The target was the ribonuclease VapC from a Flavobacteriales bacterium: MRNERVAIDTNILLYILGGDKSAHELLKGREVVASAMVRMEAMVYHGADEDHLVQVQRFLDRCALEEIHRSIQDRAVDLRLRYKLKLPDAVIAGTALHLGIPLITADKVFSKLKPEVELVLYAK

The starting binder was a nanobody (VHH): DVQLQESGGGLVQAGGSLRLSCAASGSVSDISVMGWWRQAPGKEREFVARINRSGSILLADSVKGRFTISIDSAENTLALQMNRLKPEDTAVYYCFASARASYWGQGTQVTVSS

Co-folded model of the target and the binder:
Amino acid sequence: MRNERVAIDTNILLYILGGDKSAHELLKGREVVASAMVRMEAMVYHGADEDHLVQVQRFLDRCALEEIHRSIQDRAVDLRLRYKLKLPDAVIAGTALHLGIPLITADKVFSKLKPEVELVLYAK
Amino acid sequence: DVQLQESGGGLVQAGGSLRLSCAASGSVSDISVMGWWRQAPGKEREFVARINRSGSILLADSVKGRFTISIDSAENTLALQMNRLKPEDTAVYYCFASARASYWGQGTQVTVSS
Repeated sequence: MRNERVAIDTNILLYILGGDKSAHELLKGREVVASAMVRMEAMVYHGADEDHLVQVQRFLDRCALEEIHRSIQDRAVDLRLRYKLKLPDAVIAGTALHLGIPLITADKVFSKLKPEVELVLYAK
Repeated sequence: DVQLQESGGGLVQAGGSLRLSCAASGSVSDISVMGWWRQAPGKEREFVARINRSGSILLADSVKGRFTISIDSAENTLALQMNRLKPEDTAVYYCFASARASYWGQGTQVTVSS
């Protein structure tokens, strides 16, 4: 039985690829949405090799990939200006807002968004 | 675009109650979060309460147990029930909607006298 969709940030993806079982449990039974920003950050991750890039693509093939279309761009600009987020973080949060779904993240920088974004804070 | 119209503000004695309403119109299907913020004279605007599309509610610590937020999805009307009001609750209350951008109402004055 499927649960509602969830968005993830780049670190959650990297934990999954690193074999983090607790992160896997958080995603189990859920439809995962990944921003195109998450894909880009995972692909340029320092230390990435060809095997890492293959694993990134395999994981993303099981996700709904959300492009950074105009509505998400506009939300990201607004979030960056109001909360002083780095733009990649603003795009990731803006994607969750656009879709009306929770964001799973280990990064406490997103905690200031609780008034607007449902957060699932993961403690590694 | 989204348009927000607040109502229900006014003057009330400490310990009293008020109910604020906010009607949303325009591109309401794009709204993912609705809520209330408030601004007292000389202070920055502060968060009060919000409700998202899934029904998840967050209240500021200062209003927990006293304020209740709800939404009528069929009428796109947001409500804030404010009980046991204190002079510290005196502020302009702004309806807020998050959609393609952030939209704000014009604000409604709430004044709590001792």

The site combined a charged helical stretch of the target, including R75, D78 and R82, with the region around L97 and a segment running from K114 to E118. Residues are numbered sequentially along each chain, without an antibody scheme. All structures here were computed, so every effect on binding should be read as a prediction.

In the starting design, binder D30, S32 and A99 hydrogen-bonded to target R75, and S32 also reached the backbone of target L97. Binder V33 and F96 rested against target E116, while F47, R50, N52 and L58 lined the rest of that segment. Each variant was compared with the parent sequence, the best design up to that point. All substitutions refer to the binder.

The variant V33Y, in CDR1, was much less likely to bind, by the model. Valine had fitted against target E116, but with tyrosine no reliable pose emerged. The space probably could not hold an aromatic ring.

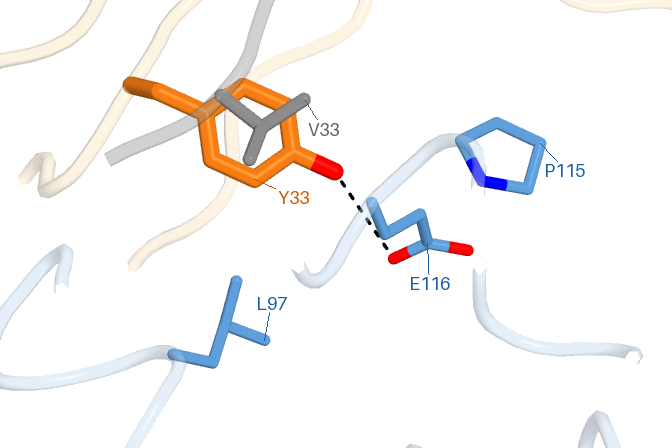
V33Y near target L97, P115 and E116, with the old side chain gray, the new one orange and target residues blue. These views use one predicted model apiece and draw its polar contacts as dashes; only those that persist from model to model count as bonds in the text.

With S32P and V33T in CDR1 and N52S and S56R in CDR2, the modelled interface deteriorated sharply. The binder could not be placed with confidence. Proline lacks the hydroxyl that S32 had offered the target, and a shorter residue 52 might no longer reach target E118, but no single cause could be assigned.

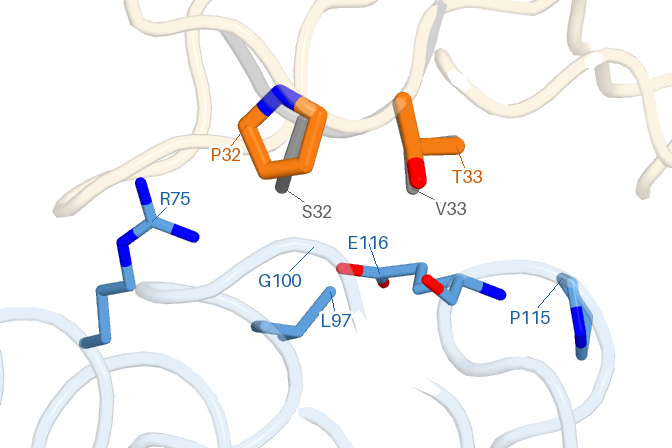
S32P and V33T laid onto the parent's pose, near target R75, L97, G100, P115 and E116.

Combining S56Y and L58W in CDR2 with F96H and S102I in CDR3 also made binding far less likely in the model. The pose was uncertain. Larger rings beside target K114 and E118 may have crowded the interface, and isoleucine could not repeat the side-chain hydrogen bonds from serine 102 to target D78 and R82.

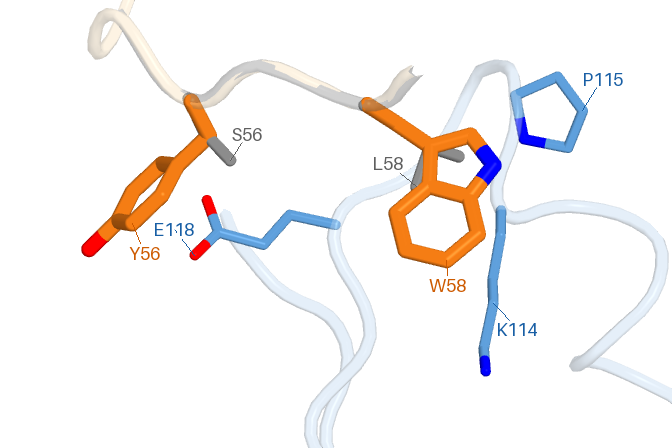
L58W and S56Y laid onto the parent's pose, beside target K114, P115 and E118.

A101R, in CDR3, improved the modelled interface. Alanine had made no lasting contact, whereas arginine lay against target D78. Binder R100 also gained contact with target S71, and the backbone of binder S102 bonded to D78. A long, positive side chain plausibly suited this acidic spot, although no salt bridge appeared. This variant became the parent sequence.

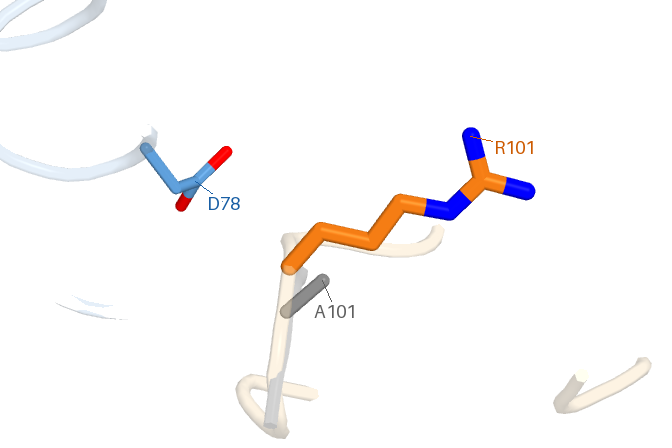
A101R beside target D78.

S56R and S102A together gave a design far more likely to bind, by the model. At position 56, a hydrogen bond to target E118 became a salt bridge with added packing. Alanine 102 gave up the hydrogen bond to target R82 but still lay against it and kept the backbone bond to D78. The gain came despite binder R100 now sitting near the like-charged target R75. This comparison could not separate the two substitutions, and both were carried forward.

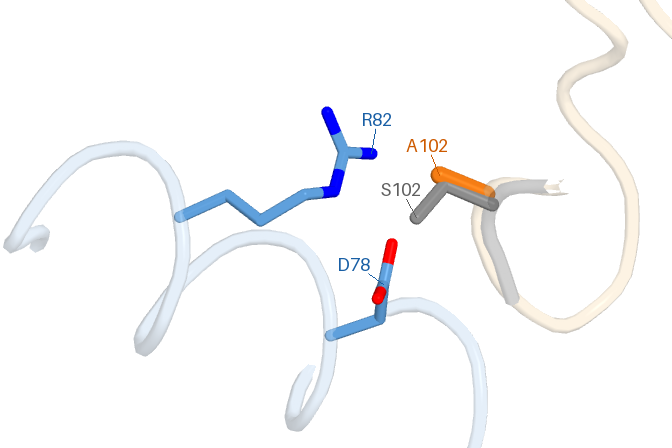
S102A beside target D78 and R82.

The modelled interface deteriorated greatly with R56N, R100N, R101K and A102S. Binder R100 had formed a salt bridge with target D74, touched S71 and made a backbone bond to R75; asparagine only grazed the helix. Lysine 101 lost hold of target D78, and asparagine 56 lost the salt bridge to E118. Serine 102 recovered its bond to target R82, yet overall the CDR3 grip on the helix seemed to have loosened.

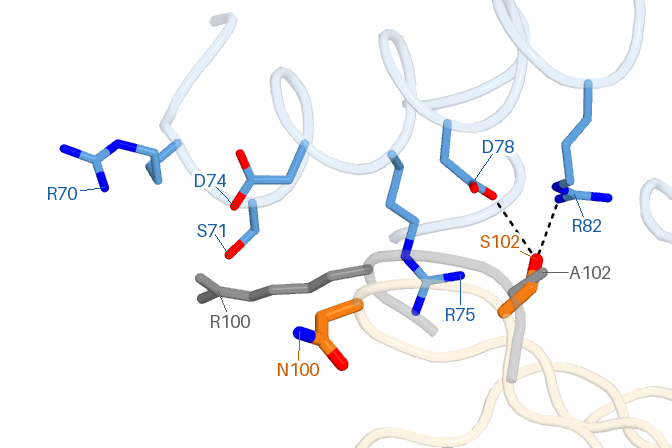
R100N and A102S near target R70, S71, D74, R75, D78 and R82.

Next came F96Y with S98R, both in CDR3, and the model found binding much less likely. Tyrosine added a hydrogen bond to target E116. Serine 98 had bonded to that same glutamate, while arginine formed salt bridges with both E116 and D78 but approached the positive target R82. Binder S32 lost its contacts with target L97, and binder A99 its bond to R75.

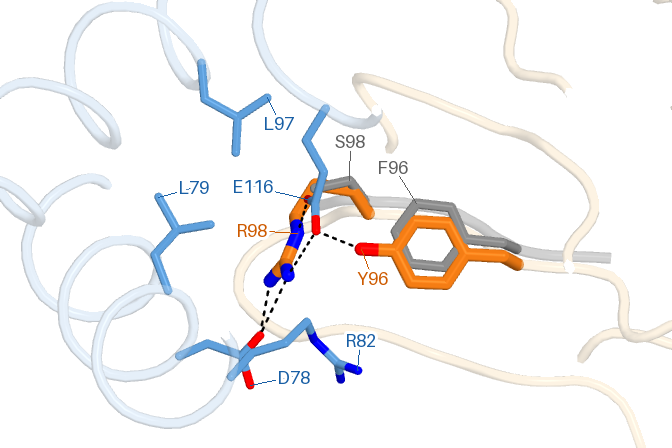
S98R and F96Y among target D78, L79, R82, L97 and E116.

S98R alone was enough for a large deterioration of the modelled interface, which left the effect of F96Y unresolved. The same two salt bridges formed, again close to target R82, and binder A99 again let go of R75. Bulk and charge repulsion probably outweighed the new ion pairs.

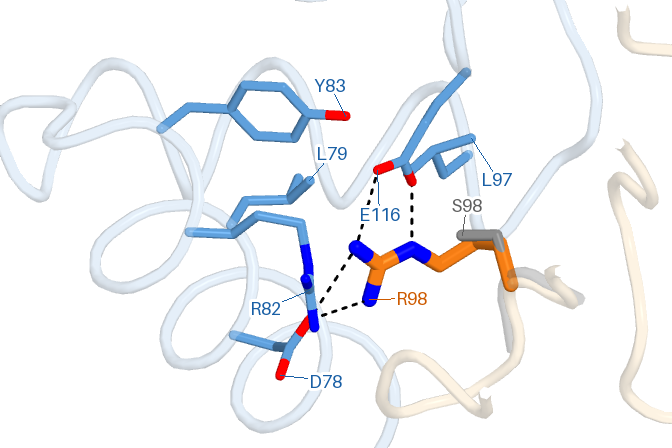
S98R among target D78, L79, R82, Y83, L97 and E116.

N52Y, in CDR2, left the binder far less likely to bind, by the model. Asparagine had hydrogen-bonded to target E118, and the tyrosine variant found no dependable pose. This suggested little room for a ring there.

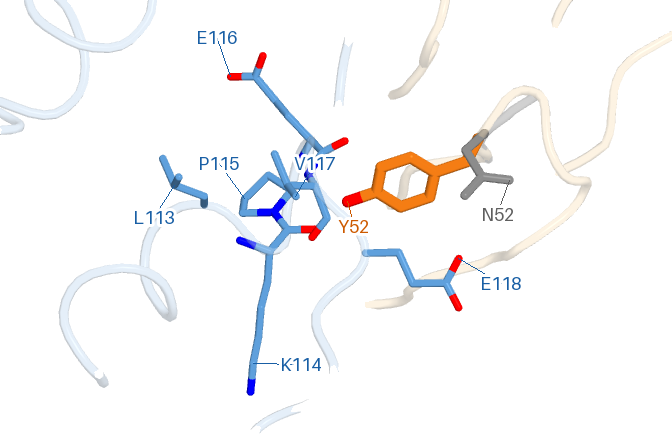
N52Y laid onto the parent's pose, beside target L113 through E118.

The reversion R56S left the modelled interface essentially unchanged, and the parent sequence kept its arginine. Serine replaced the salt bridge to target E118 with a hydrogen bond, which apparently served as well. The earlier gain from S56R and S102A therefore seemed to come mainly from alanine 102, though its contacts did not show why.

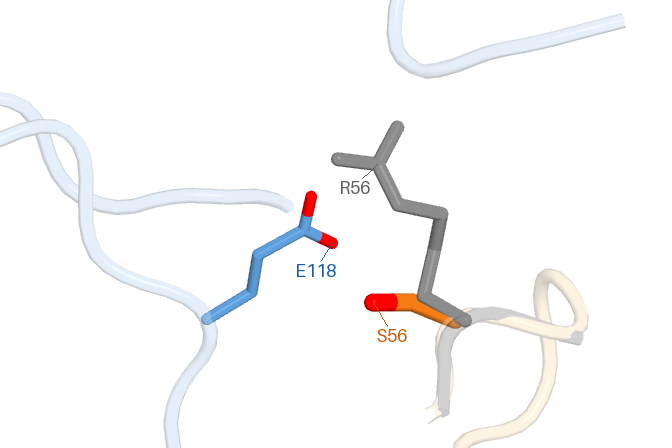
R56S beside target E118.

Under S32Y, the modelled interface deteriorated markedly. Tyrosine kept serine's bond to the backbone of target L97 and reached R75 and G100, but the whole binder shifted. Contacts appeared with target Y83 and H98, while binder D30 lost target R75, and binder V33 and S98 lost their packing and hydrogen bond, respectively, at E116. The ring seemed to fit only by displacing its neighbours.

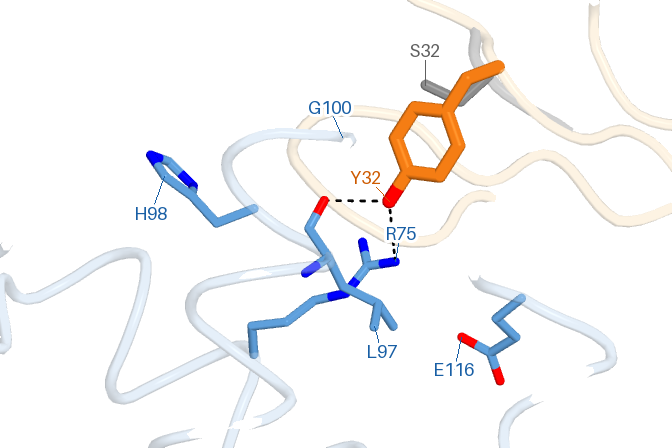
S32Y, with the old binder laid onto the new pose, near target R75, L97, H98, G100 and E116.

A variant carrying R50G, F96S, S98Y and A99Y was much less likely to bind, by the model. It had no trustworthy pose. Binder R50 had bonded to the backbone of target K114 and covered P115, which a glycine could hardly do. Serine 96 removed a ring from beside target E116, and the two tyrosines may have crowded CDR3.

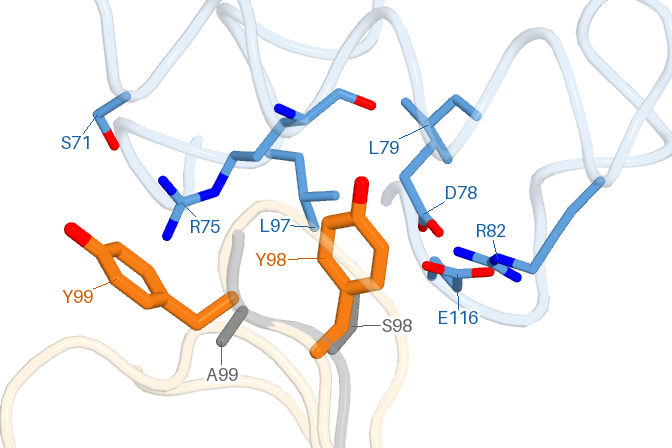
S98Y and A99Y laid onto the parent's pose, near target S71, R75, D78, R82, L97 and E116.

F96H, S98Y, R100Y and R101Y together caused a steep deterioration of the modelled interface. No placement was convincing. Two arginines that had faced target D74 and D78 were gone, and position 98 was again bulky; either change could have contributed.

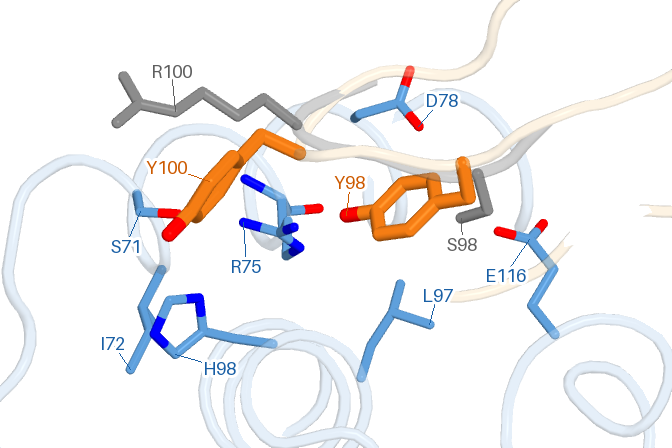
R100Y and S98Y laid onto the parent's pose, near target S71, R75, D78, L97, H98 and E116.

For R50K, S98N, A99G and R100P, the predicted chance of binding fell a long way. The pose was unresolved. Proline could not make the salt bridge from position 100 to target D74, and beside a flexible glycine it may have reshaped CDR3. The individual effects remained unknown.

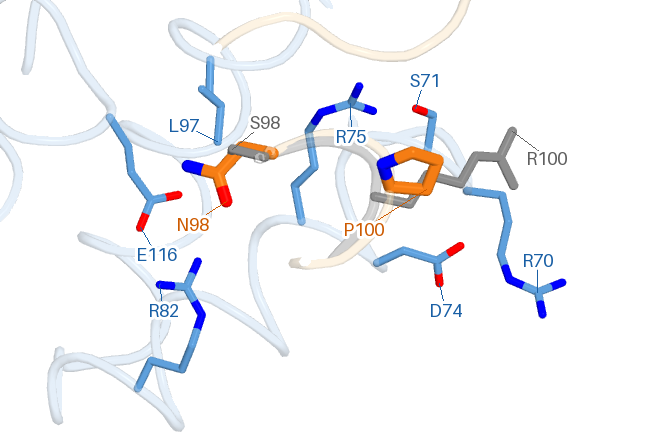
R100P and S98N laid onto the parent's pose, near target S71, D74, R75, R82, L97 and E116.

Pairing R50H with A102P made the modelled interface deteriorate severely. Again the binder had no reliable position. Histidine may have been too short to reach the backbone of target K114, and proline lacks the backbone NH with which alanine 102 presumably bonded to target D78.

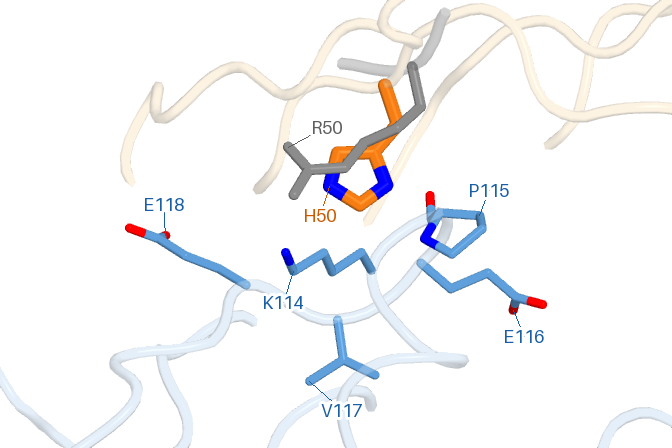
R50H beside target K114, P115, E116, V117 and E118.

With V28T, R53K, S54N and S98N, the design was more likely to bind, by the model. Threonine 28, like valine, stayed clear of the target. In CDR2, residues 53 and 54 had been only marginally involved. Now lysine 53 bonded to the backbone of target H98 and lay against L99, asparagine 54 bonded to the backbone of target L99 and G100, and binder N52 also reached that glycine. Asparagine 98 kept the bond to target E116 and added one to D78, without a positive charge. The new bonds plausibly outweighed the loss of backbone bonds from binder A99 and R100 to target R75, though no substitution could be credited alone. All four were retained.

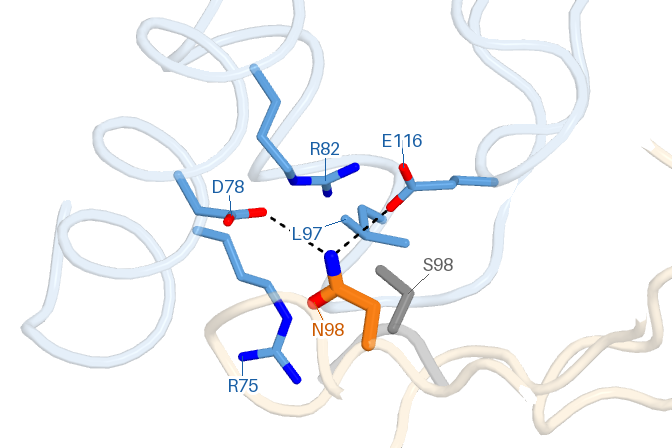
S98N among target R75, D78, R82, L97 and E116.

That variant was the best overall, with a confidently modelled interface, and was predicted to be far more likely to bind than the starting design. It carried V28T, R53K, S54N, S56R, S98N, A101R and S102A: DVQLQESGGGLVQAGGSLRLSCAASGSTSDISVMGWWRQAPGKEREFVARINKNGRILLADSVKGRFTISIDSAENTLALQMNRLKPEDTAVYYCFANARRAYWGQGTQVTVSS

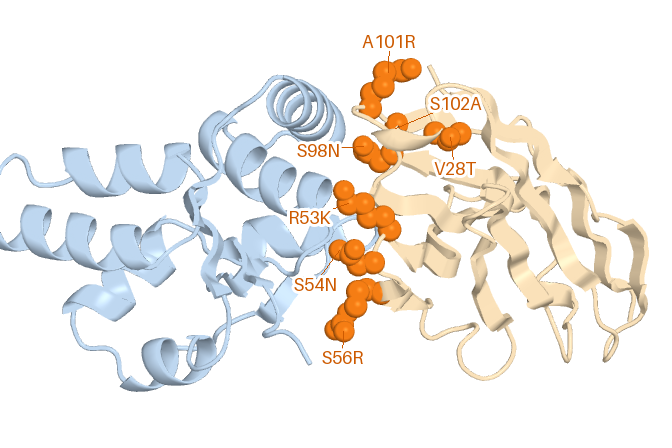
The final complex, with the target pale blue, the binder pale orange and side chains that differ from the start as orange spheres.

On the target's charged helix, the predictions favored arginines at binder positions 100 and 101, facing D74 and D78, and a small alanine at 102 against R82. Binder position 98, between target D78 and E116, appeared to need a compact, neutral hydrogen-bonding residue. Polar side chains at binder positions 52 to 54 suited the target backbone from H98 to G100. Along target K114 to E118, the favored designs kept binder V33, F47, R50, L58 and F96, while position 56 accepted serine or arginine. Binder D30 and a small S32 held target R75, with the serine also reaching L97.

The predictions argued against tyrosine at binder positions 32, 33 and 52 and against arginine at 98. Prolines in the contacting loops and replacements for R50 also fared badly, though only in combination with other changes. Extra salt bridges were no guarantee of improvement: the model preferred side chains that fitted the available space without unseating their neighbours.